The target is a topoisomerase from Bacilli: MITPEPDKVIIVEGLTDKKQIEKIITEPVTIICTNGTFGVARFDELLDTYDLDNKEVYILADEDNAGMKLRKQLTRELPHAEHIHVSSEFREVATTPESALATALVSKRINVNPIFLI

The starting design is a 75-residue minibinder: SKEEKIKIIKKIMAKIQKKIDKIDEENEEEEEREKERGGATEESKERKERRKKEKKKLVKEFFGYRKMLRALKAQ

In silico complex, binder last:
């Protein structure tokens, strides 16, 4: 039996971010690493591969200039996407405490292991 | 021409994006007012629901034009 493709997609900057989120979440979510900004051909490939127009898309990038540039680029192409923000106090997803990251994910109705909410 | 069609479609998509951005701004302002007041009202919930429906329609229009744009570029 084949598991249906997840309805939720989180777009992050790098593999470290992806691994941190995977540890916390408890529902199926596709996590895409951009590894920086990307051009039109790469975006078209992602759009077709993941069917992004029909997914609940979330952008979780660092709160620095590079992350904000990525958020703007993705928003222009995916106007339905929602933003998950970490506190500017932490600046980067990788340095955000697990409980704060879990709280941010829950605020967007992404299911997390409750042990991280304590 | 093909180039002129692409230019026109891009302008339409930019106008739709501006409308979506304005909706997002209004929702952010509403949420800030709710936080300051200590909660949502029935009126604020109704405004946000109306904006959600309007945004869904605008996003669908945007996707339609982007499909046209991608088809033109592939020619």
């Amino acid at each position: 039996m084949i598991t249906p493709e997840p309805d939720k997609v989180i777009i992050v900057e790098g593999l470290t971010d992806k691994k941190q989120i995977e540890k916390i979440i408890t529902e199926p979510v596709t996590i895409i690493c951009t590894n920086g900004t990307f051009g039109v051909a790469r975006f078209d490939e992602l759009l077709d591969t993941y069917d992004l127009d029909n997914k609940e898309v979330y952008i979780l990038a660092d709160e620095d200039n590079a992350g904000m540039k990525l958020r703007k680029q993705l928003t222009r192409e995916l106007p339905h996407a929602e933003h998950i923000h970490v506190s500017s106090e932490f600046r980067e997803v990788a340095t955000t405490p697990e409980s704060a990251l879990a709280t941010a994910l829950v605020s967007k109705r992404i299911n997390v292991n409750p042990i991280f909410l304590i | 021409s093909k180039e002129e069609k692409i230019k026109i479609i891009k302008k339409i998509m930019a106008k739709i994006q501006k409308k979506i951005d304005k909706i997002d701004e209004e929702n952010e302002e509403e949420e800030e007012r709710e936080k300051e007041r200590g909660g949502a009202t029935e009126e604020s919930k109704e405004r946000k629901e109306r904006r959600k429906k309007e945004k869904k329609k605008l996003v669908k229009e945007f996707f339609g034009y982007r499909k046209m744009l991608r088809a033109l570029k592939a020619q």

All structures here, and all gains, losses and ties in binding, are computed rather than measured.

## Design 1: Phe63Val

Against the starting sequence, the first working design, Phe63Val is predicted to make a poorer binder. Phe63, on the binder's second helix, rests against target Asp53, Pro79 and His80. With valine, no reliable bound structure emerges, perhaps because the smaller side chain covers too little of this patch. Phe63 stays.

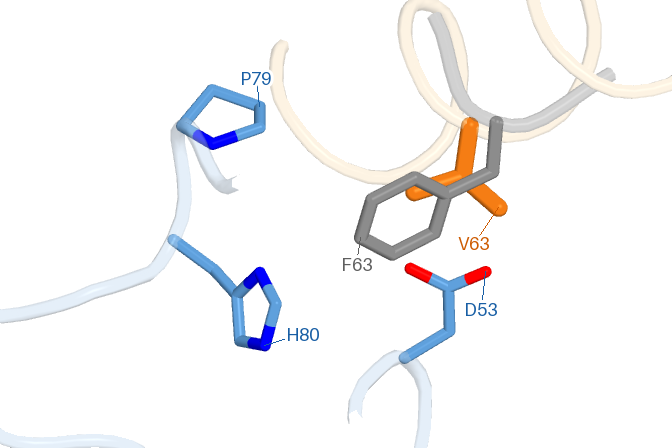
Phe63Val with target Asp53, Pro79 and His80, showing the old side chain in gray, the new in orange and target residues in blue. The close-ups each come from a single predicted structure, whose polar contacts are dashed; some don't hold up in repeat predictions, and the text doesn't count them.

## Design 2: Gln17Arg + Phe62Ala

In predicted binding, Gln17Arg + Phe62Ala is a step backward. Gln17, on the binder's first helix, only grazes target Thr75, Arg76 and Pro79, while Phe62, on the second, lies against that proline. The variant cannot be placed with confidence and is dropped. Losing the ring or putting a positive charge near target Arg76 could each be responsible.

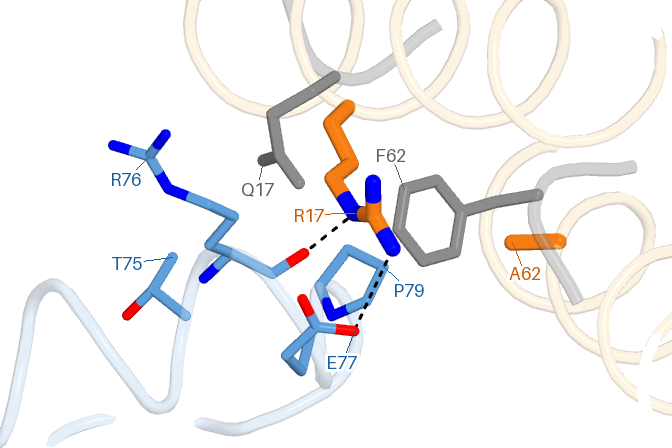
Gln17Arg + Phe62Ala with target Thr75, Arg76, Glu77 and Pro79.

## Design 3: Glu28Phe

The modelled interaction of the Glu28Phe variant loses strength against the working design. Glu28, on the binder's first helix, has no consistent target partner, and the variant has no dependable pose, so the contacts do not explain the loss. Glu28 is kept.

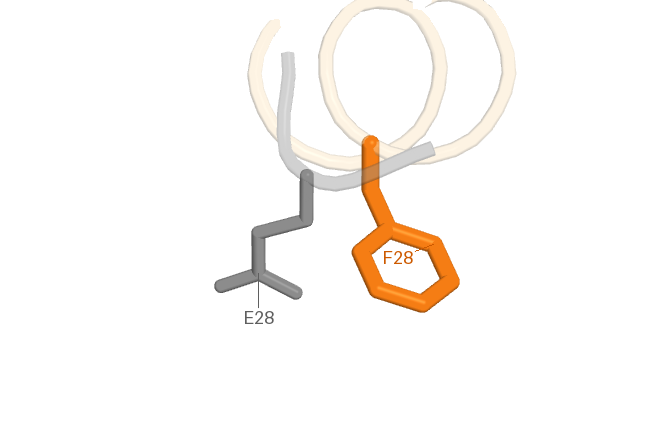
Glu28Phe, with no target residue near enough to be drawn.

## Design 4: Arg66Tyr

The predicted effect of Arg66Tyr on binding is unfavorable. From the binder's second helix, Arg66 touches target Leu47, forms a salt bridge with Asp53 and hydrogen-bonds to the backbone of Glu77. Tyrosine lacks the positive charge suited to this acidic patch, which may be why its complex is uncertain. Arg66 stays.

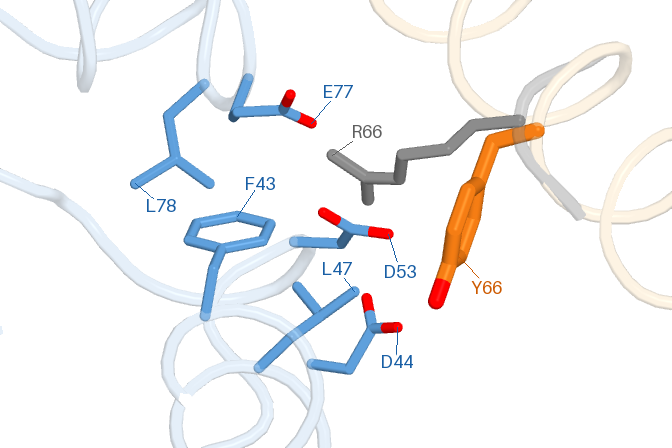
Arg66Tyr laid onto the earlier pose, with target Phe43, Asp44, Leu47, Asp53 and Glu77.

## Design 5: Gln17Lys + Phe62Tyr

Gln17Lys + Phe62Tyr is predicted to leave the binder weaker than the working design. Lysine brings a positive charge to where Gln17 brushes target Arg76, and tyrosine adds a hydroxyl to the ring lying on target Pro79. No trustworthy pose results, and neither mutation can be blamed alone. Both are discarded.

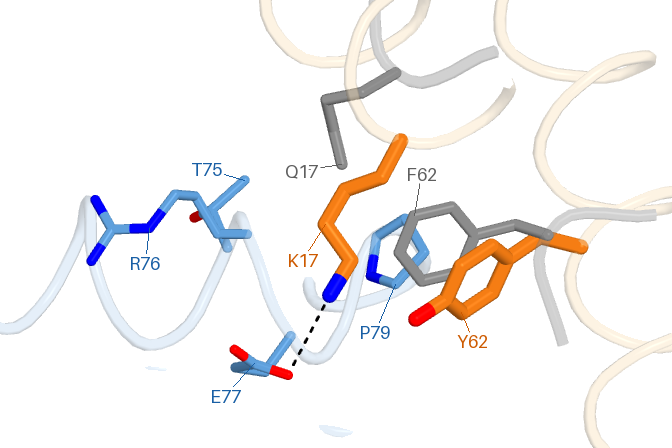
Gln17Lys + Phe62Tyr with target Thr75, Arg76, Glu77 and Pro79.

## Design 6: Gln17Asn

In computed binding, Gln17Asn is an improvement over the working design. Where glutamine only skims the surface, asparagine packs against target Arg76 and hydrogen-bonds to its backbone. Being one methylene shorter appears to position the amide better. Elsewhere, binder Arg66 gains contact with target Phe43 and a salt bridge to Glu77, while binder Phe63 leaves target Pro79. Gln17Asn is carried forward.

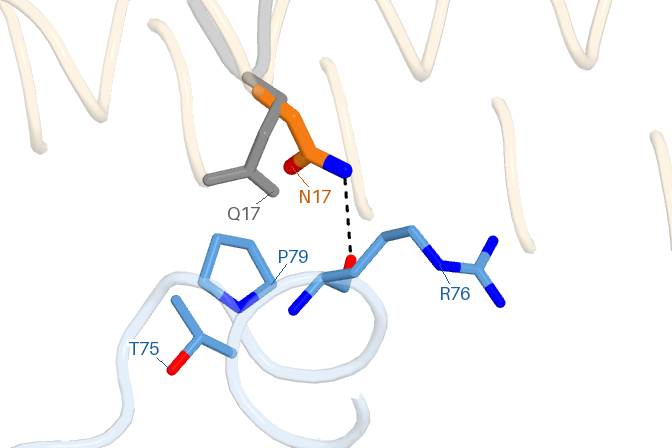
Gln17Asn with target Thr75, Arg76 and Pro79.

## Design 7: Val59Phe

The Val59Phe variant is expected to bind less strongly than the new working design. At this position on the binder's second helix, both valine and phenylalanine touch target Pro79 and His80. The ring finds no additional partner, and its bulk may keep the helix from settling close. The mutation is set aside.

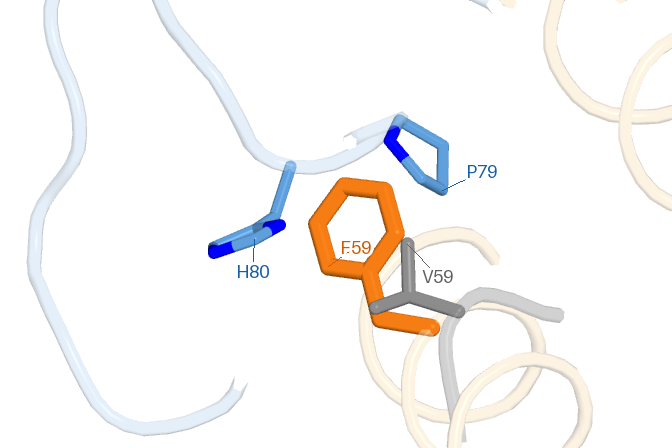
Val59Phe with target Pro79 and His80.

## Design 8: Phe63Val with Asn17 in place

The computed effect of Phe63Val is now roughly neutral. Phenylalanine touches target Asp53 and His80, whereas valine reaches only Asp53. Binder Arg66 loses target Phe43 and its salt bridge to Glu77, and binder Arg70 shifts its packing from target Leu47 to Asp44. The contrast with Design 1 suggests that a mutation's cost depends on the surrounding sequence. Without a gain, Phe63 stays.

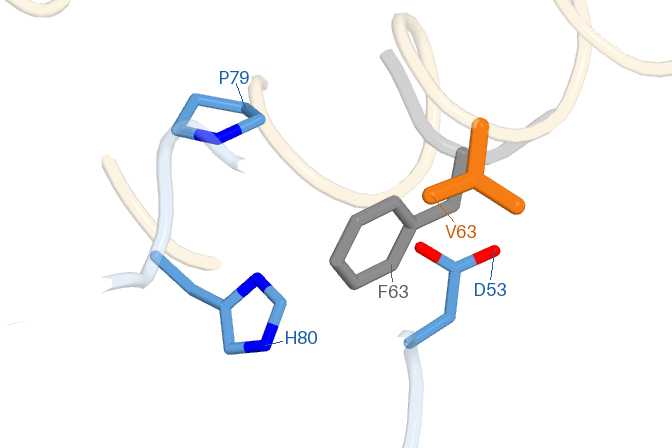
Phe63Val with target Asp53, Pro79 and His80.

## Design 9: Ile20Val + Lys35Glu

Against the working design, Ile20Val + Lys35Glu is predicted to make a better binder. Both sit on the binder's first helix. Valine keeps isoleucine's contact with target Pro79, and position 35 has no lasting target contact with either charge. A closer fit or altered electrostatics could contribute, but the contacts do not show which mutation helps. Both join the working design.

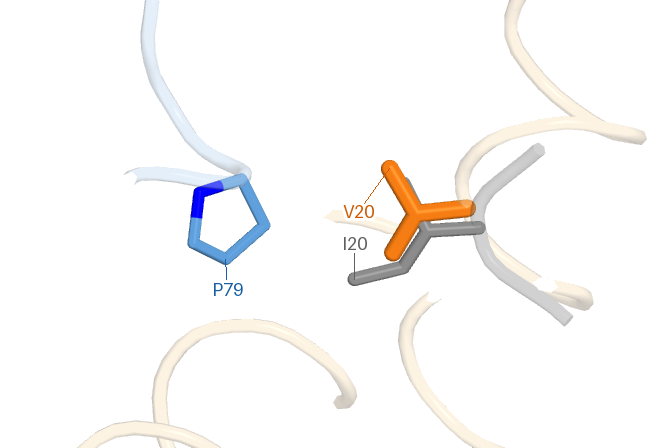
Ile20Val with target Pro79.

## Design 10: Glu28Phe in the updated sequence

For predicted binding, Glu28Phe is a step back from the working design. Unlike the glutamate, the ring reaches target His85. Binder Asp24 also engages target His83, and binder Asn17 hydrogen-bonds to the backbone of target Thr75. However, binder Arg66 loses target Phe43 and Leu47, and binder Arg70 loses its salt bridge to target Asp44. Gains at one end of the interface may come at the other's expense, and Glu28 remains.

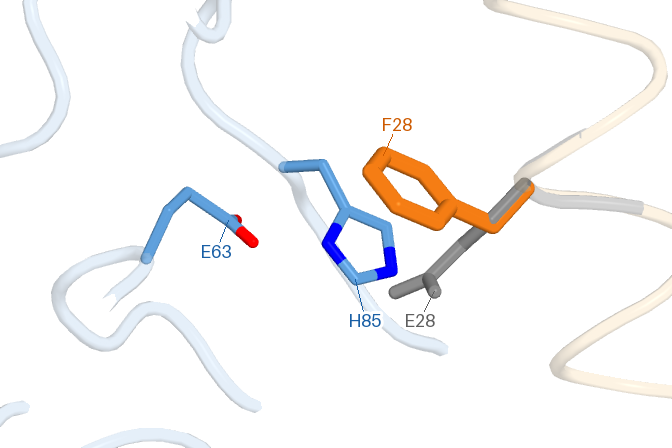
Glu28Phe with target Glu63 and His85, the old binder laid onto the new pose.

## Design 11: Arg66Glu

The modelled interaction of the Arg66Glu variant loses a great deal of strength. Arginine here forms salt bridges with target Asp53 and Glu77, bonds to the Glu77 backbone and touches Phe43 and Leu47. Glutamate, probably repelled by those acids, yields no credible pose. Together with Arg66Tyr, this argues for a positive charge, and Arg66 is retained.

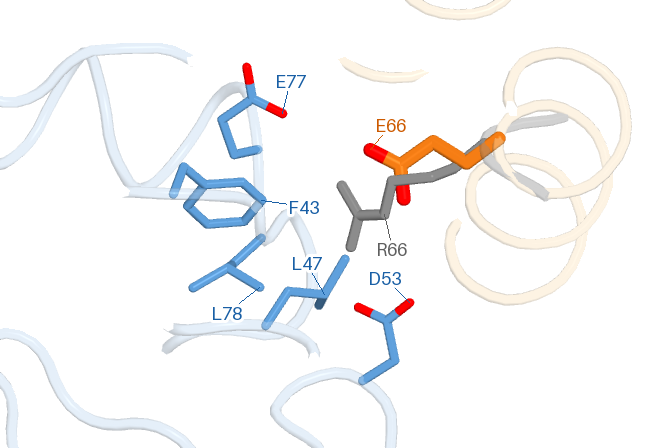
Arg66Glu laid onto the earlier pose, with target Phe43, Leu47, Asp53 and Glu77.

## Design 12: Asn17Val + Phe63Arg

The predicted effect of Asn17Val + Phe63Arg is strongly unfavorable. Valine touches target Thr75 and Arg76 but cannot make asparagine's side-chain hydrogen bond. Arg63 gives up target His80 while adding a salt bridge and a backbone hydrogen bond to Asp53. Binder Arg66 loses target Phe43 and its Glu77 salt bridge, and binder Arg70 loses target Leu47. The new polar contacts apparently fail to compensate, though the cost cannot be assigned to one mutation. Neither is kept.

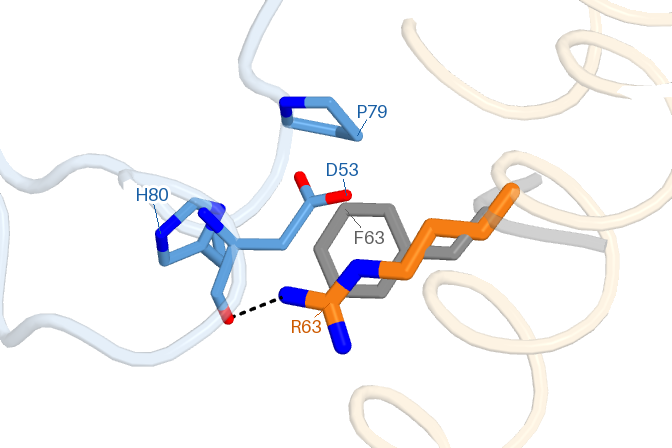
Phe63Arg with target Asp53, Pro79 and His80.

## Design 13: Asn17Gln + Phe62Trp

Asn17Gln + Phe62Trp is predicted to make a far poorer binder than the working design. Glutamine trades the backbone bond to target Arg76 for contact with Pro79, while tryptophan keeps phenylalanine's partners, target Glu77 and Pro79. The binder shifts: its Val20 and Val59 come off that proline, and its Lys48 approaches the like-charged target Arg109. Either larger side chain might drive the movement, and new packing on target His80 and Leu47 does not rescue the pair, which is dropped.

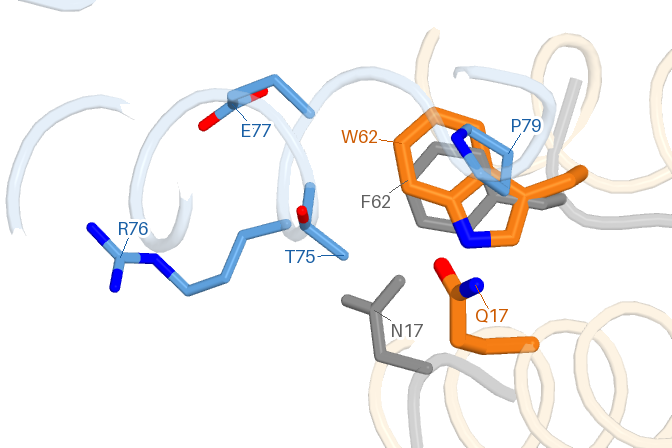
Asn17Gln + Phe62Trp with target Thr75, Arg76, Glu77 and Pro79.

## Design 14: Val59Ala

In modelled binding, Val59Ala is an advance on the working design. Alanine still touches target Pro79 and His80. Farther away, binder Asp24 gains a hydrogen bond to target His83, and binder Glu31 and Lys52 form salt bridges with target Lys108 and Glu56, respectively. Binder Arg66 and Arg70 give up some packing. Read alongside Val59Phe, this suggests that a small side chain lets the helices seat better. Val59Ala is carried forward.

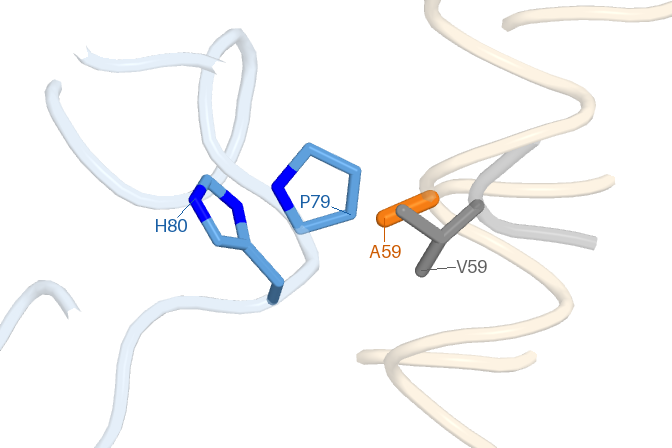
Val59Ala with target Pro79 and His80.

## Design 15: Glu31Lys

The predicted interaction weakens with Glu31Lys. Glu31, on the binder's first helix, pairs with target Lys108, whereas lysine finds no stable partner and may be repelled. Binder Asp24 loses its bond to target His83, and binder Lys52 loses contacts with target Glu56 and Glu82, although binder Arg66 regains target Leu47. Glu31 stays.

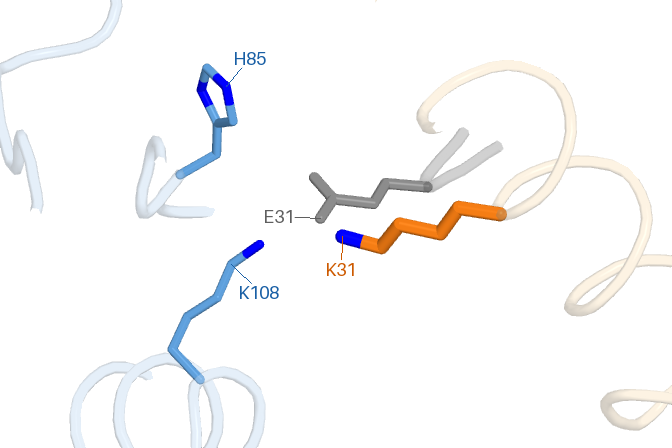
Glu31Lys with target His85 and Lys108.

## Design 16: Phe63Ile

The computed effect of Phe63Ile on binding is very unfavorable. In the current working design, the ring spans target Asp53, Pro79 and His80, but isoleucine touches only Asp53. Binder Lys52 loses contacts with target Glu56 and Glu82, and binder Arg66 exchanges its salt bridge to target Glu77 for packing on Leu47. Hydrophobicity alone seems insufficient in this setting, and Phe63 is kept.

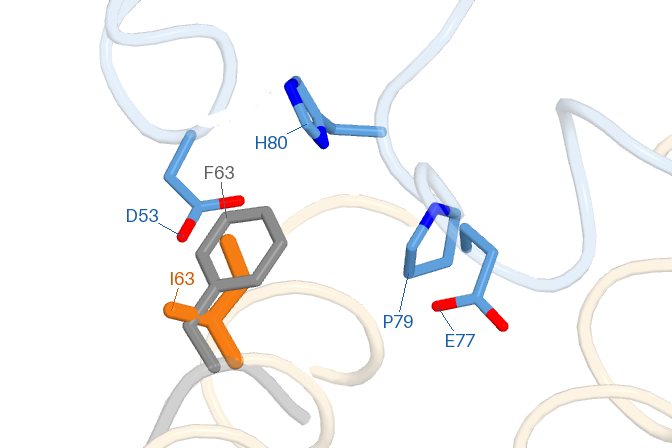
Phe63Ile with target Asp53, Glu77, Pro79 and His80.

## Design 17: Ala59Ser + Phe62Gln

Ala59Ser + Phe62Gln is expected to leave the binder much weaker than the working design. Ala59 sits against target Pro79 and His80, and Phe62 against target Glu77 and Pro79. With both made polar, no convincing complex emerges, plausibly because the proline loses its nonpolar cover. Their separate effects are unknown, and both are discarded.

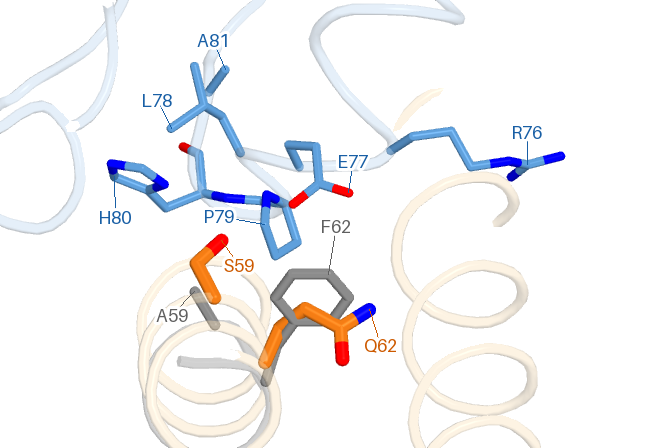
Ala59Ser + Phe62Gln laid onto the earlier pose, with target residues Arg76 through Ala81.

## Design 18: Glu31Tyr

In predicted binding, Glu31Tyr is neither a clear gain nor a clear loss. Tyrosine replaces the salt bridge to target Lys108 with packing against His85. That bridge therefore seems replaceable, and the trouble with Glu31Lys may be its positive charge or its lack of a substitute contact. The working design keeps Glu31.

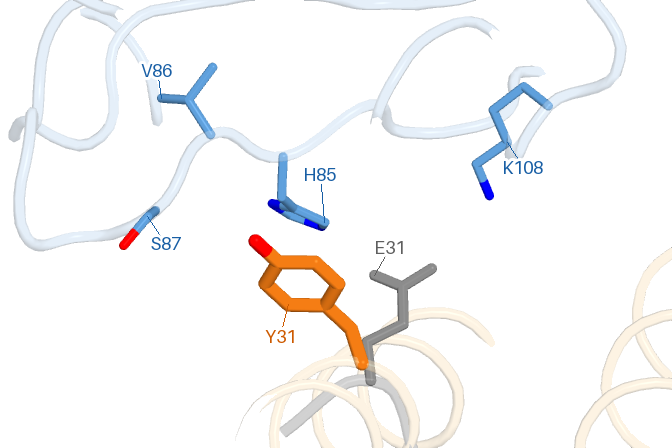
Glu31Tyr with target His85, Val86, Ser87 and Lys108.

## The final design and what the target favors

The best overall is Design 14, which carries Gln17Asn + Ile20Val + Lys35Glu + Val59Ala. It is predicted to bind far better than the starting design, with a confidently modelled interface.

Its sequence is: SKEEKIKIIKKIMAKINKKVDKIDEENEEEEEREEERGGATEESKERKERRKKEKKKLAKEFFGYRKMLRALKAQ

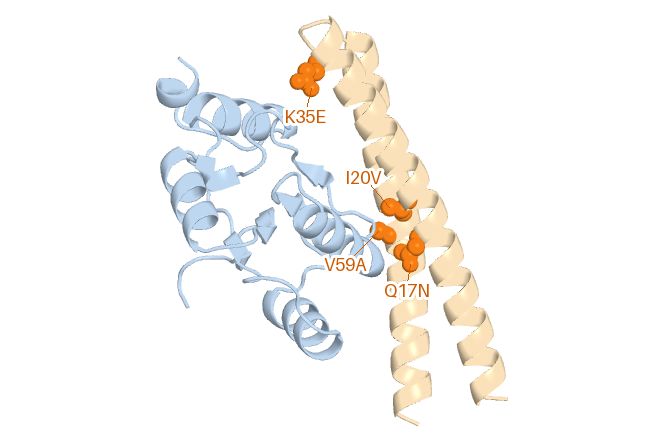
The final complex, with the target in pale blue, the binder in pale orange and side chains that differ from the start as orange spheres.

The predictions favor a close nonpolar fit around target Pro79 and His80, supplied by binder Val20, Ala59, Phe62 and Phe63. Position 59 does best with a small side chain. Phenylalanine is the safest choice at 63, where valine is tolerated in only one background. Support for Phe62, Val20 and the noncontacting Glu35 is less direct, because those positions change only in paired mutations.

Around this core, the models prefer a short amide at binder position 17 to bond with the backbone of target Arg76, and arginine at 66 to pair with target Asp53 and Glu77. Binder Arg70, never mutated, meets target Asp44 and Asp48. Further modelled salt bridges join binder Asp21 to target Lys72, binder Glu49 to target Arg109, and binder Lys52 to target Glu56 and Glu82. Binder position 31 accepts either glutamate or tyrosine.

In the binder, the predictions discourage bulk at 59, charge reversal at 31 or 66, making 59 and 62 polar together, and phenylalanine at 28, even when it adds contacts.